Worked problems on a helical minibinder against a heavy-metal-associated domain

The surface that the binder covers is one face of a small domain, made of parts of two helices and the loops beside them. The target is a heavy-metal-associated domain-containing protein from an Acidimicrobiia bacterium, and domains of this family typically hold a metal ion with a pair of cysteines.

Target sequence: MEATKTDGSDAARDNSELWFDVSGMTCGSCAAHIEKVLSEQAGVAEVAVDLAANRARVKLDTPGPVDRLTEAVEEIGYGLTPV

Starting binder sequence: SIIMMFREWLERVRGRIGERDYNRLFDEFSRAVRERPEDADRIMDRYMDEAIAIARENRRRRAAAQ

Here is the predicted structure of the unmutated complex.
């Protein structure tokens, strides 16, 4: 299928999914705050935080520095480690 | 308990908010939850928001002083 129809889903973006172990996430409010903080970062298209698994998935619009994501989450008291 | 969960989280941001605000937020949070346990989740969100705001303000002040 030649799905090159003016969609913003450039092929490079589909390869920019990152998975992280989240440390310090002990409550539902924690997951919500982590999602919000990660979603605020430039280049982030999608965020999913799984409290039970202590995992986060981040989809990027463009390849970007993982350090920015880590630092933003550390500012609010959590650790973020690439899987 | 939610009070212990909040303390555990607040400890992680203590260096960013300072000792005075750490003690104040924990005392206020604990009292609020004990008075209205049915609102515990909402109270948790509110006090986390305040702690994060303090941490960001402190970072901004530190950066401006450089």

On the target, one helix offers Gly28, Ser29, Cys30, His33, Lys36, Val37 and Glu40, and another offers Glu74, Glu75 and Ile76. The loops add Gly24, Thr26, Cys27, Gly77 and Tyr78. The face is therefore mixed: greasy at Ile76 and Tyr78, acidic at Glu40, Glu74 and Glu75, polar around Ser29 and His33.

The binder has 66 residues and meets this face with its first and third helices. Helix 1 contributes Met5, Trp9, Arg12, Val13 and Arg16. Helix 3 contributes Met44, Asp45, Met48, Asp49, Ile52, Arg56 and Arg59.

Both the structures and the outcomes here are computed; no binding has been measured. Each candidate alters the template, meaning the best design so far, and replaces it only if predicted to bind better.

1. Does combining Asp49His, Ile52Val and Arg59Met sacrifice predicted binding strength? In the template, Asp49 hydrogen-bonds to target His33, Ile52 packs against His33 and Ile76, and Arg59 packs on Glu75 and forms a salt bridge with it.
Result: Yes, much strength is sacrificed in the prediction, and the template stays. The candidate's modelled pose is too uncertain to give new contacts. One likely factor is charge, since Met59 cannot pair with acidic Glu75, but the three changes are not separated.

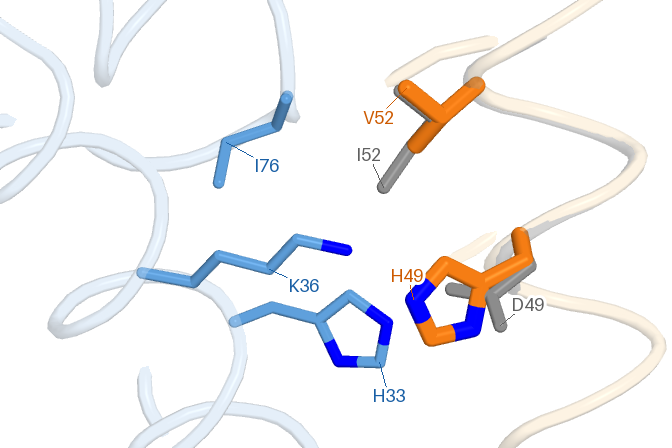
Close-up of Ile52Val and Asp49His, with the candidate laid onto the earlier design's pose: old side chains gray, new ones orange, and target residues His33, Lys36 and Ile76 blue. The close-ups each come from a single predicted structure, whose polar contacts are dashed; the text counts only contacts that most of the models share.

2. Up, down, or flat: predicted binding after Asp41Glu? Asp41 sits on helix 3 at the edge of the interface, just grazing target Ser29.
Result: Flat, as far as the model can tell, so the template is kept. Glu41 still only grazes Ser29. The change probably matters little because the acidic charge is retained at a spot with hardly any contact.

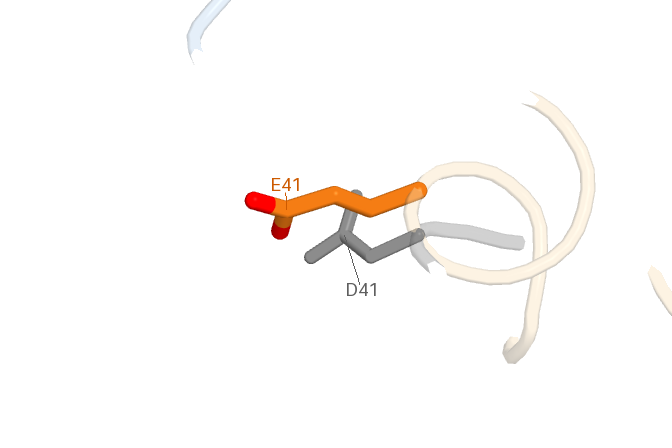
Close-up of Asp41Glu, with no target residue close enough to be drawn.

3. Will the target be bound less tightly, by prediction, after Asp41Glu and Asp45Asn together? Asp41 grazes Ser29, and Asp45, also on helix 3, hydrogen-bonds to Ser29.
Result: No, about equally tightly, and the template is again unchanged. Asn45 keeps the hydrogen bond to Ser29, packs on it, and adds a hydrogen bond to His33, while Glu41 brushes Gly28 and Ser29. Asn is close to Asp in size and also hydrogen-bonds, which may be why the swap is tolerated.

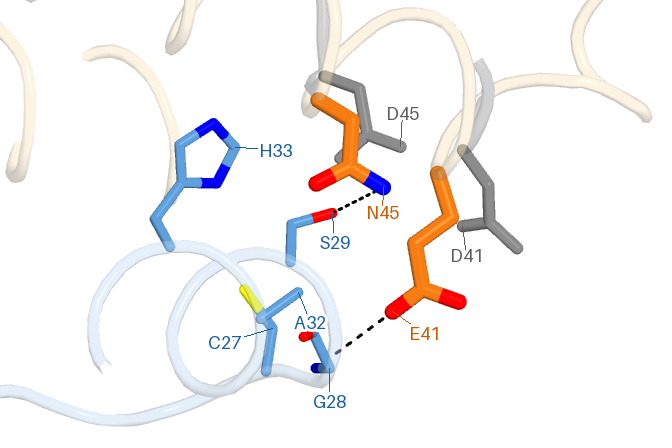
Close-up of Asp45Asn and Asp41Glu, with target residues Cys27, Gly28, Ser29, Ala32 and His33.

4. Is this binder improved by Trp9Tyr, Arg12Lys and Met44Leu? On helix 1, the Trp9 side chain hydrogen-bonds to the backbone of target Ile76, and Trp9 also hydrogen-bonds to Tyr78 and packs on it. Arg12 reaches the backbone of Gly24 and packs on Gly24 and Gly77. Met44, on helix 3, packs on Cys27.
Result: It appears not; predicted binding worsens, and the template stands. No reliable contacts can be read for the new residues. All three changes are conservative, yet Tyr offers a smaller aromatic surface than Trp, which may contribute. The trial cannot say which change costs most.

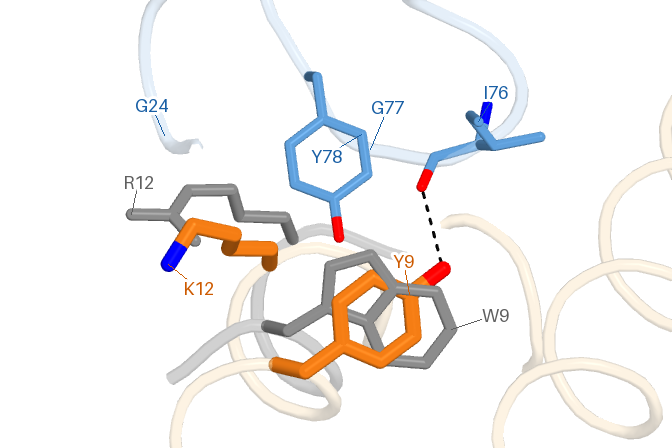
Close-up of Trp9Tyr and Arg12Lys, with target residues Gly24, Ile76, Gly77 and Tyr78.

5. Does Met48Ile sacrifice predicted binding strength? Met48 lies on helix 3 and packs on target Ser29 and His33.
Result: Yes, strength is sacrificed in the model, and the template keeps Met48. This is a single change, so the loss belongs to it. The new pose is unclear, but Ile is shorter and stiffer than Met, and may fill this spot less well although both are hydrophobic.

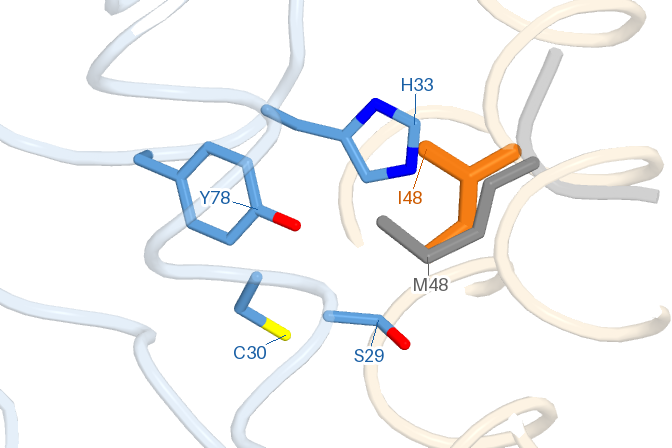
Close-up of Met48Ile, with target residues Ser29, Cys30, His33 and Tyr78.

6. Up, down, or flat: predicted binding after Arg16Lys, Asp41Gln and Arg56Glu? Arg16, on helix 1, hydrogen-bonds through its side chain to the backbone of target Glu74 and packs on Glu75. Asp41 grazes Ser29. Arg56, on helix 3, forms a salt bridge with Glu40.
Result: Down, according to the prediction, with no change of template. The contacts of the new residues cannot be trusted. Arg56Glu is a natural suspect, because it sets a negative side chain where a positive one paired with acidic Glu40, but the other two changes may share the blame.

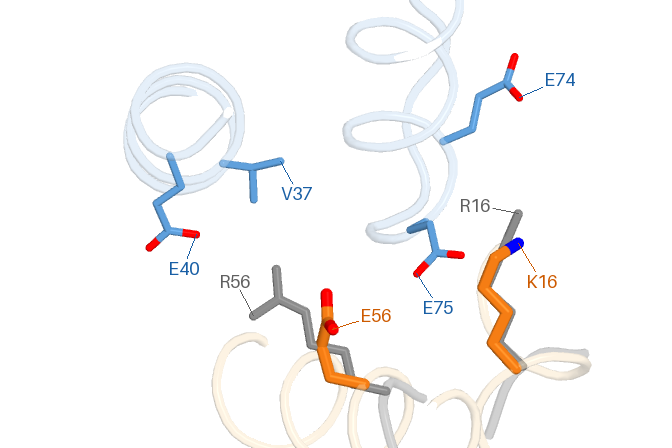
Close-up of Arg16Lys and Arg56Glu, with target residues Val37, Glu40, Glu74 and Glu75.

7. Will the target be bound less tightly, by prediction, after Glu8Ala and Arg56Glu? Glu8, on helix 1, has no steady contact with the target, whereas Arg56 holds its salt bridge with Glu40.
Result: Yes, less tightly in the model, so the template remains. Again the predicted pose is too poor to show what replaces the old contacts. With Glu8 idle at the interface, suspicion leans towards the charge reversal opposite Glu40, though Glu8Ala is not tested alone.

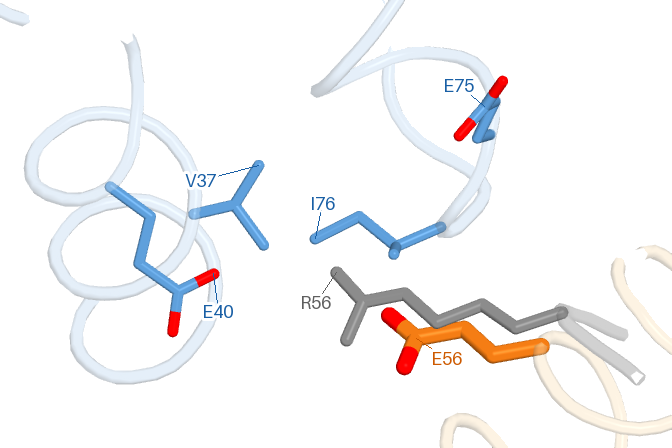
Close-up of Arg56Glu, with target residues Val37, Glu40, Glu75 and Ile76.

8. Is this binder improved by Trp9Asn, Val13Ser and Arg59Leu? Trp9 holds Ile76 and Tyr78 as before, Val13 on helix 1 packs on Ile76, and Arg59 pairs with Glu75.
Result: It appears not; predicted binding worsens, and the template is retained. No dependable new contacts emerge. Two hydrophobic residues become small polar ones beside greasy Ile76, a plausible cause, while Leu59 also gives up a charge. The shares cannot be divided.

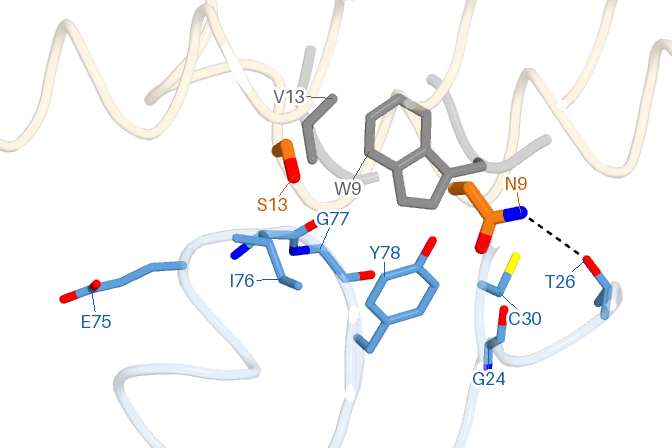
Close-up of Trp9Asn and Val13Ser, with target residues Gly24, Thr26, Cys30, Glu75, Ile76, Gly77 and Tyr78.

9. Does combining Arg12Leu, Arg16Ala and Met44Gln sacrifice predicted binding strength? Arg12 hydrogen-bonds to the backbone of Gly24 and packs on Gly24 and Gly77. Arg16 does the same kind of work at Glu74 and Glu75, and Met44 packs on Cys27.
Result: Yes, a great deal is sacrificed by the model's estimate, and the template carries on. The new side chains have no clear modelled placement. Leu and Ala cannot make the side-chain hydrogen bonds that the two arginines make, which likely hurts, but the effect of Met44Gln is mixed in.

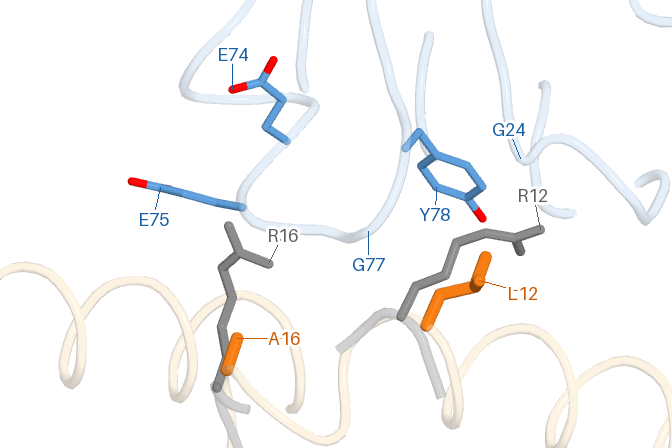
Close-up of Arg12Leu and Arg16Ala, with target residues Gly24, Glu74, Glu75, Gly77 and Tyr78.

10. Up, down, or flat: predicted binding after Met5Glu, Asp41Glu and Asp45Asn? Met5, on helix 1, packs on target Thr26 and Cys27. Asp41 grazes Ser29, and Asp45 hydrogen-bonds to it.
Result: Up, in the prediction, and all three changes enter the template. Glu5 merely brushes Cys27, Glu41 still grazes Ser29, and Asn45 hydrogen-bonds to Ser29 and packs on His33, while Met48 loses its packing on Ser29. These contacts do not explain the gain. Since Asp41Glu and Asp45Asn without Met5Glu come out flat, the gain points to Met5Glu, at least in their company.

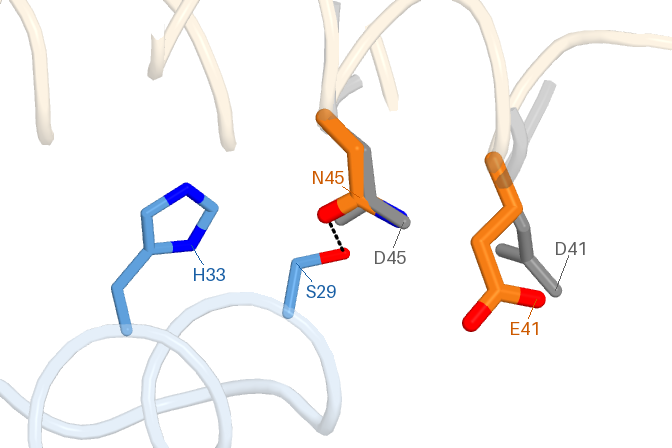
Close-up of Asp45Asn and Asp41Glu, with target residues Ser29 and His33.

11. Will the target be bound less tightly, by prediction, after Glu5Asp, Trp9Val and Arg16Tyr? In the new template Glu5 brushes Cys27, Trp9 still engages Ile76 and Tyr78, and Arg16 still engages Glu74 and Glu75.
Result: Yes, far less tightly in the model, and the template is untouched. No firm contacts can be assigned to the replacements. Val lacks the aromatic ring and hydrogen-bonding ability of Trp, and Tyr lacks the positive charge of Arg; either could matter here.

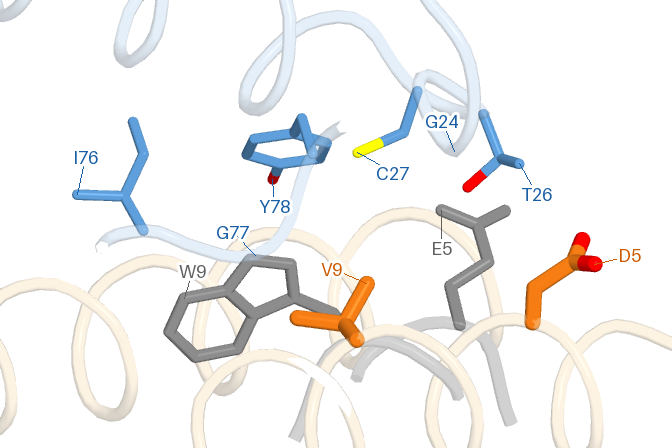
Close-up of Trp9Val and Glu5Asp, with target residues Gly24, Thr26, Cys27, Ile76, Gly77 and Tyr78.

12. Is this binder improved by Trp9Tyr, Arg56His and Arg59Tyr? Trp9 bonds with and packs against the Ile76 and Tyr78 region, Arg56 pairs with Glu40, and Arg59 pairs with Glu75.
Result: It appears not; predicted binding worsens greatly, and the template holds. The interface is not modelled clearly enough to list new contacts. The likeliest reason is weakened charge pairing, as His is at most partly charged and Tyr is neutral, though Trp9Tyr may add to the loss.

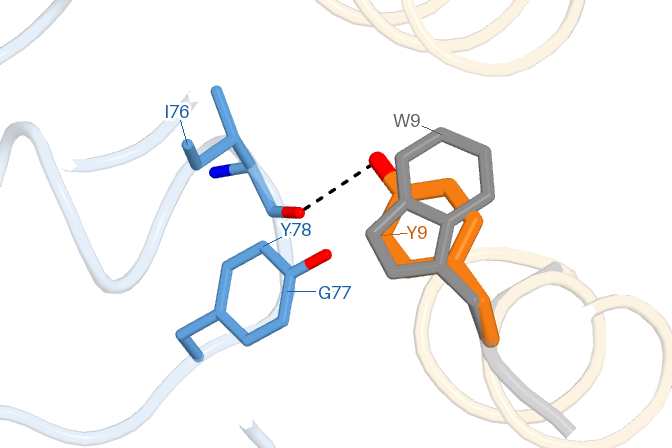
Close-up of Trp9Tyr, with target residues Ile76, Gly77 and Tyr78.

13. Does Ala55Ile sacrifice predicted binding strength? Ala55 is on helix 3 and makes only slight contact with target Glu75.
Result: No, strength improves, and by a large margin in the prediction; Ile55 joins the template. It now packs on Glu75. Elsewhere, Met44 gains packing on Cys27 and Ser29, and Met48 regains Ser29. As the only change, Ala55Ile earns the credit, probably because a larger side chain covers more of the target here.

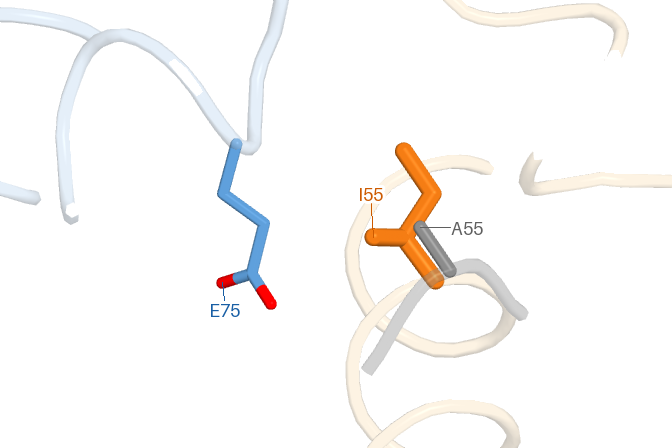
Close-up of Ala55Ile, with target residue Glu75.

14. Up, down, or flat: predicted binding after Val13Asn, Asp49Ser and Ile52Leu? Val13 packs on Ile76. Asp49 hydrogen-bonds to His33 and, in this template, also forms a salt bridge with Lys36. Ile52 packs on His33 and Ile76.
Result: Down, and steeply, by the model's reckoning; the template does not move. What the new residues touch is left unresolved. Ser49 has no charge to offer Lys36, and Asn13 is polar against greasy Ile76, so both may contribute, with Ile52Leu an unseparated third.

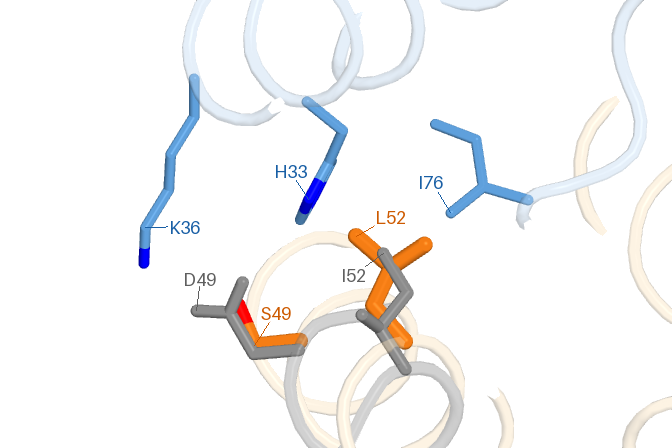
Close-up of Ile52Leu and Asp49Ser, with target residues His33, Lys36 and Ile76.

15. Will the target be bound less tightly, by prediction, after Glu5Ile and Val13Ile? Glu5 barely meets Thr26 and Cys27, and Val13 packs on Ile76.
Result: No, more tightly in the model, and both changes pass into the template. Ile5 packs on Cys27, and Ile13 keeps the packing on Ile76. Added hydrophobic surface on helix 1 is a reasonable explanation, but the pair is not split, so neither change can claim the gain.

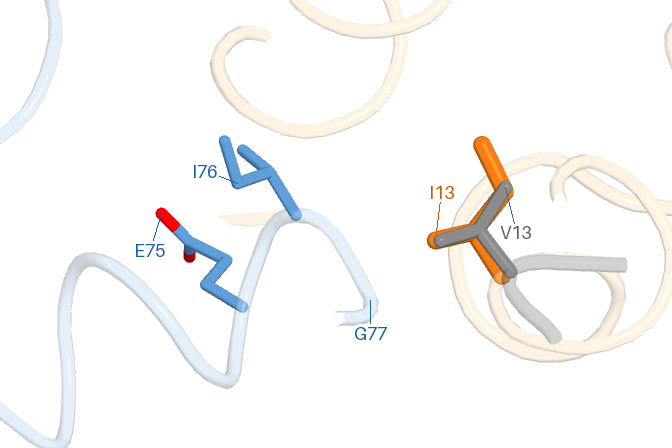
Close-up of Val13Ile, with target residues Glu75, Ile76 and Gly77.

16. Is this binder improved by Glu41Asp and Ile52Val? Glu41 grazes Gly28 and Ser29, and Ile52 packs on His33 and Ile76.
Result: It appears not; predicted binding worsens severely, and the template stays. Here the new contacts are visible: Val52 keeps Ile76 but loses His33, and Asp41 grazes only Ser29. Met44 also loses Ser29, and Asn45 loses its packing on His33. The smaller Val probably covers less of the target, though Glu41Asp is not ruled out.

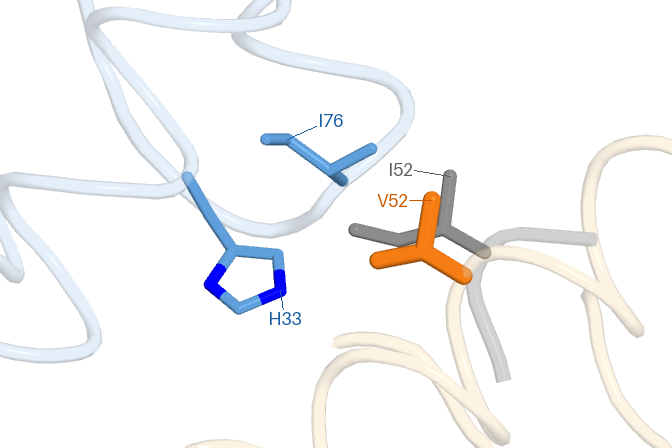
Close-up of Ile52Val, with target residues His33 and Ile76.

The overall best design is therefore the template from problem 15, which differs from the start by Met5Ile, Val13Ile, Asp41Glu, Asp45Asn and Ala55Ile. It is predicted to bind far better than the starting design, and its modelled interface is confident.

Final binder sequence: SIIMIFREWLERIRGRIGERDYNRLFDEFSRAVRERPEDAERIMNRYMDEAIAIIRENRRRRAAAQ

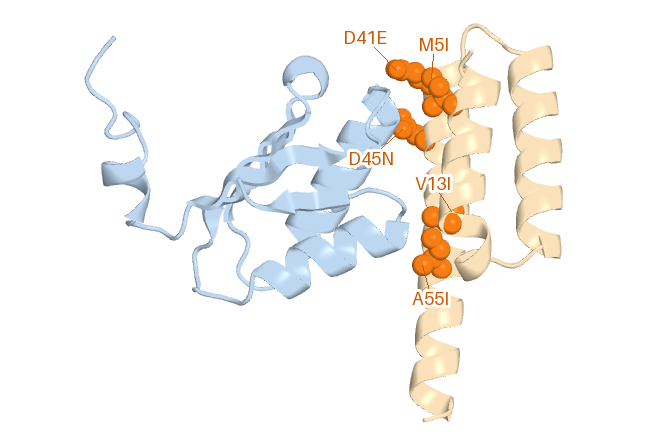
The whole final complex, target pale blue and binder pale orange, with the side chains that differ from the start shown as orange spheres.

What does this target want from a binder? On helix 1, the predictions favor Trp at 9, against Ile76 and Tyr78: Tyr, Asn and Val there all appear in losing candidates, though never alone. They favor Arg at 12, by the backbones of Gly24 and Gly77, and Arg at 16, beside Glu75. Position 13 faces Ile76 and seems to want a branched hydrophobic residue, since Ser and Asn occur only in losing sets. Position 5 is less settled: Glu appears to beat Met, yet Ile then arrives as part of a winning pair.

On helix 3, the clearest lessons come from single changes: a large hydrophobic residue at 55 over Glu75, and Met rather than Ile at 48 near Ser29 and His33. Ile at 52 is favored against His33 and Ile76, as both Val and Leu turn up in losing sets. Met at 44 and Asp at 49 are also best kept, on similarly shared evidence. Position 45 accepts Asp or Asn near Ser29, and 41 accepts Asp or Glu in the starting design.

Charge is the last theme. Arg56 faces Glu40 and Arg59 faces Glu75, and every candidate that removes either arginine is predicted to lose. The predictions therefore advise against acidic or neutral replacements at these two positions, against small polar residues facing Ile76, and against trimming the hydrophobic side chains that cover His33 and Ile76.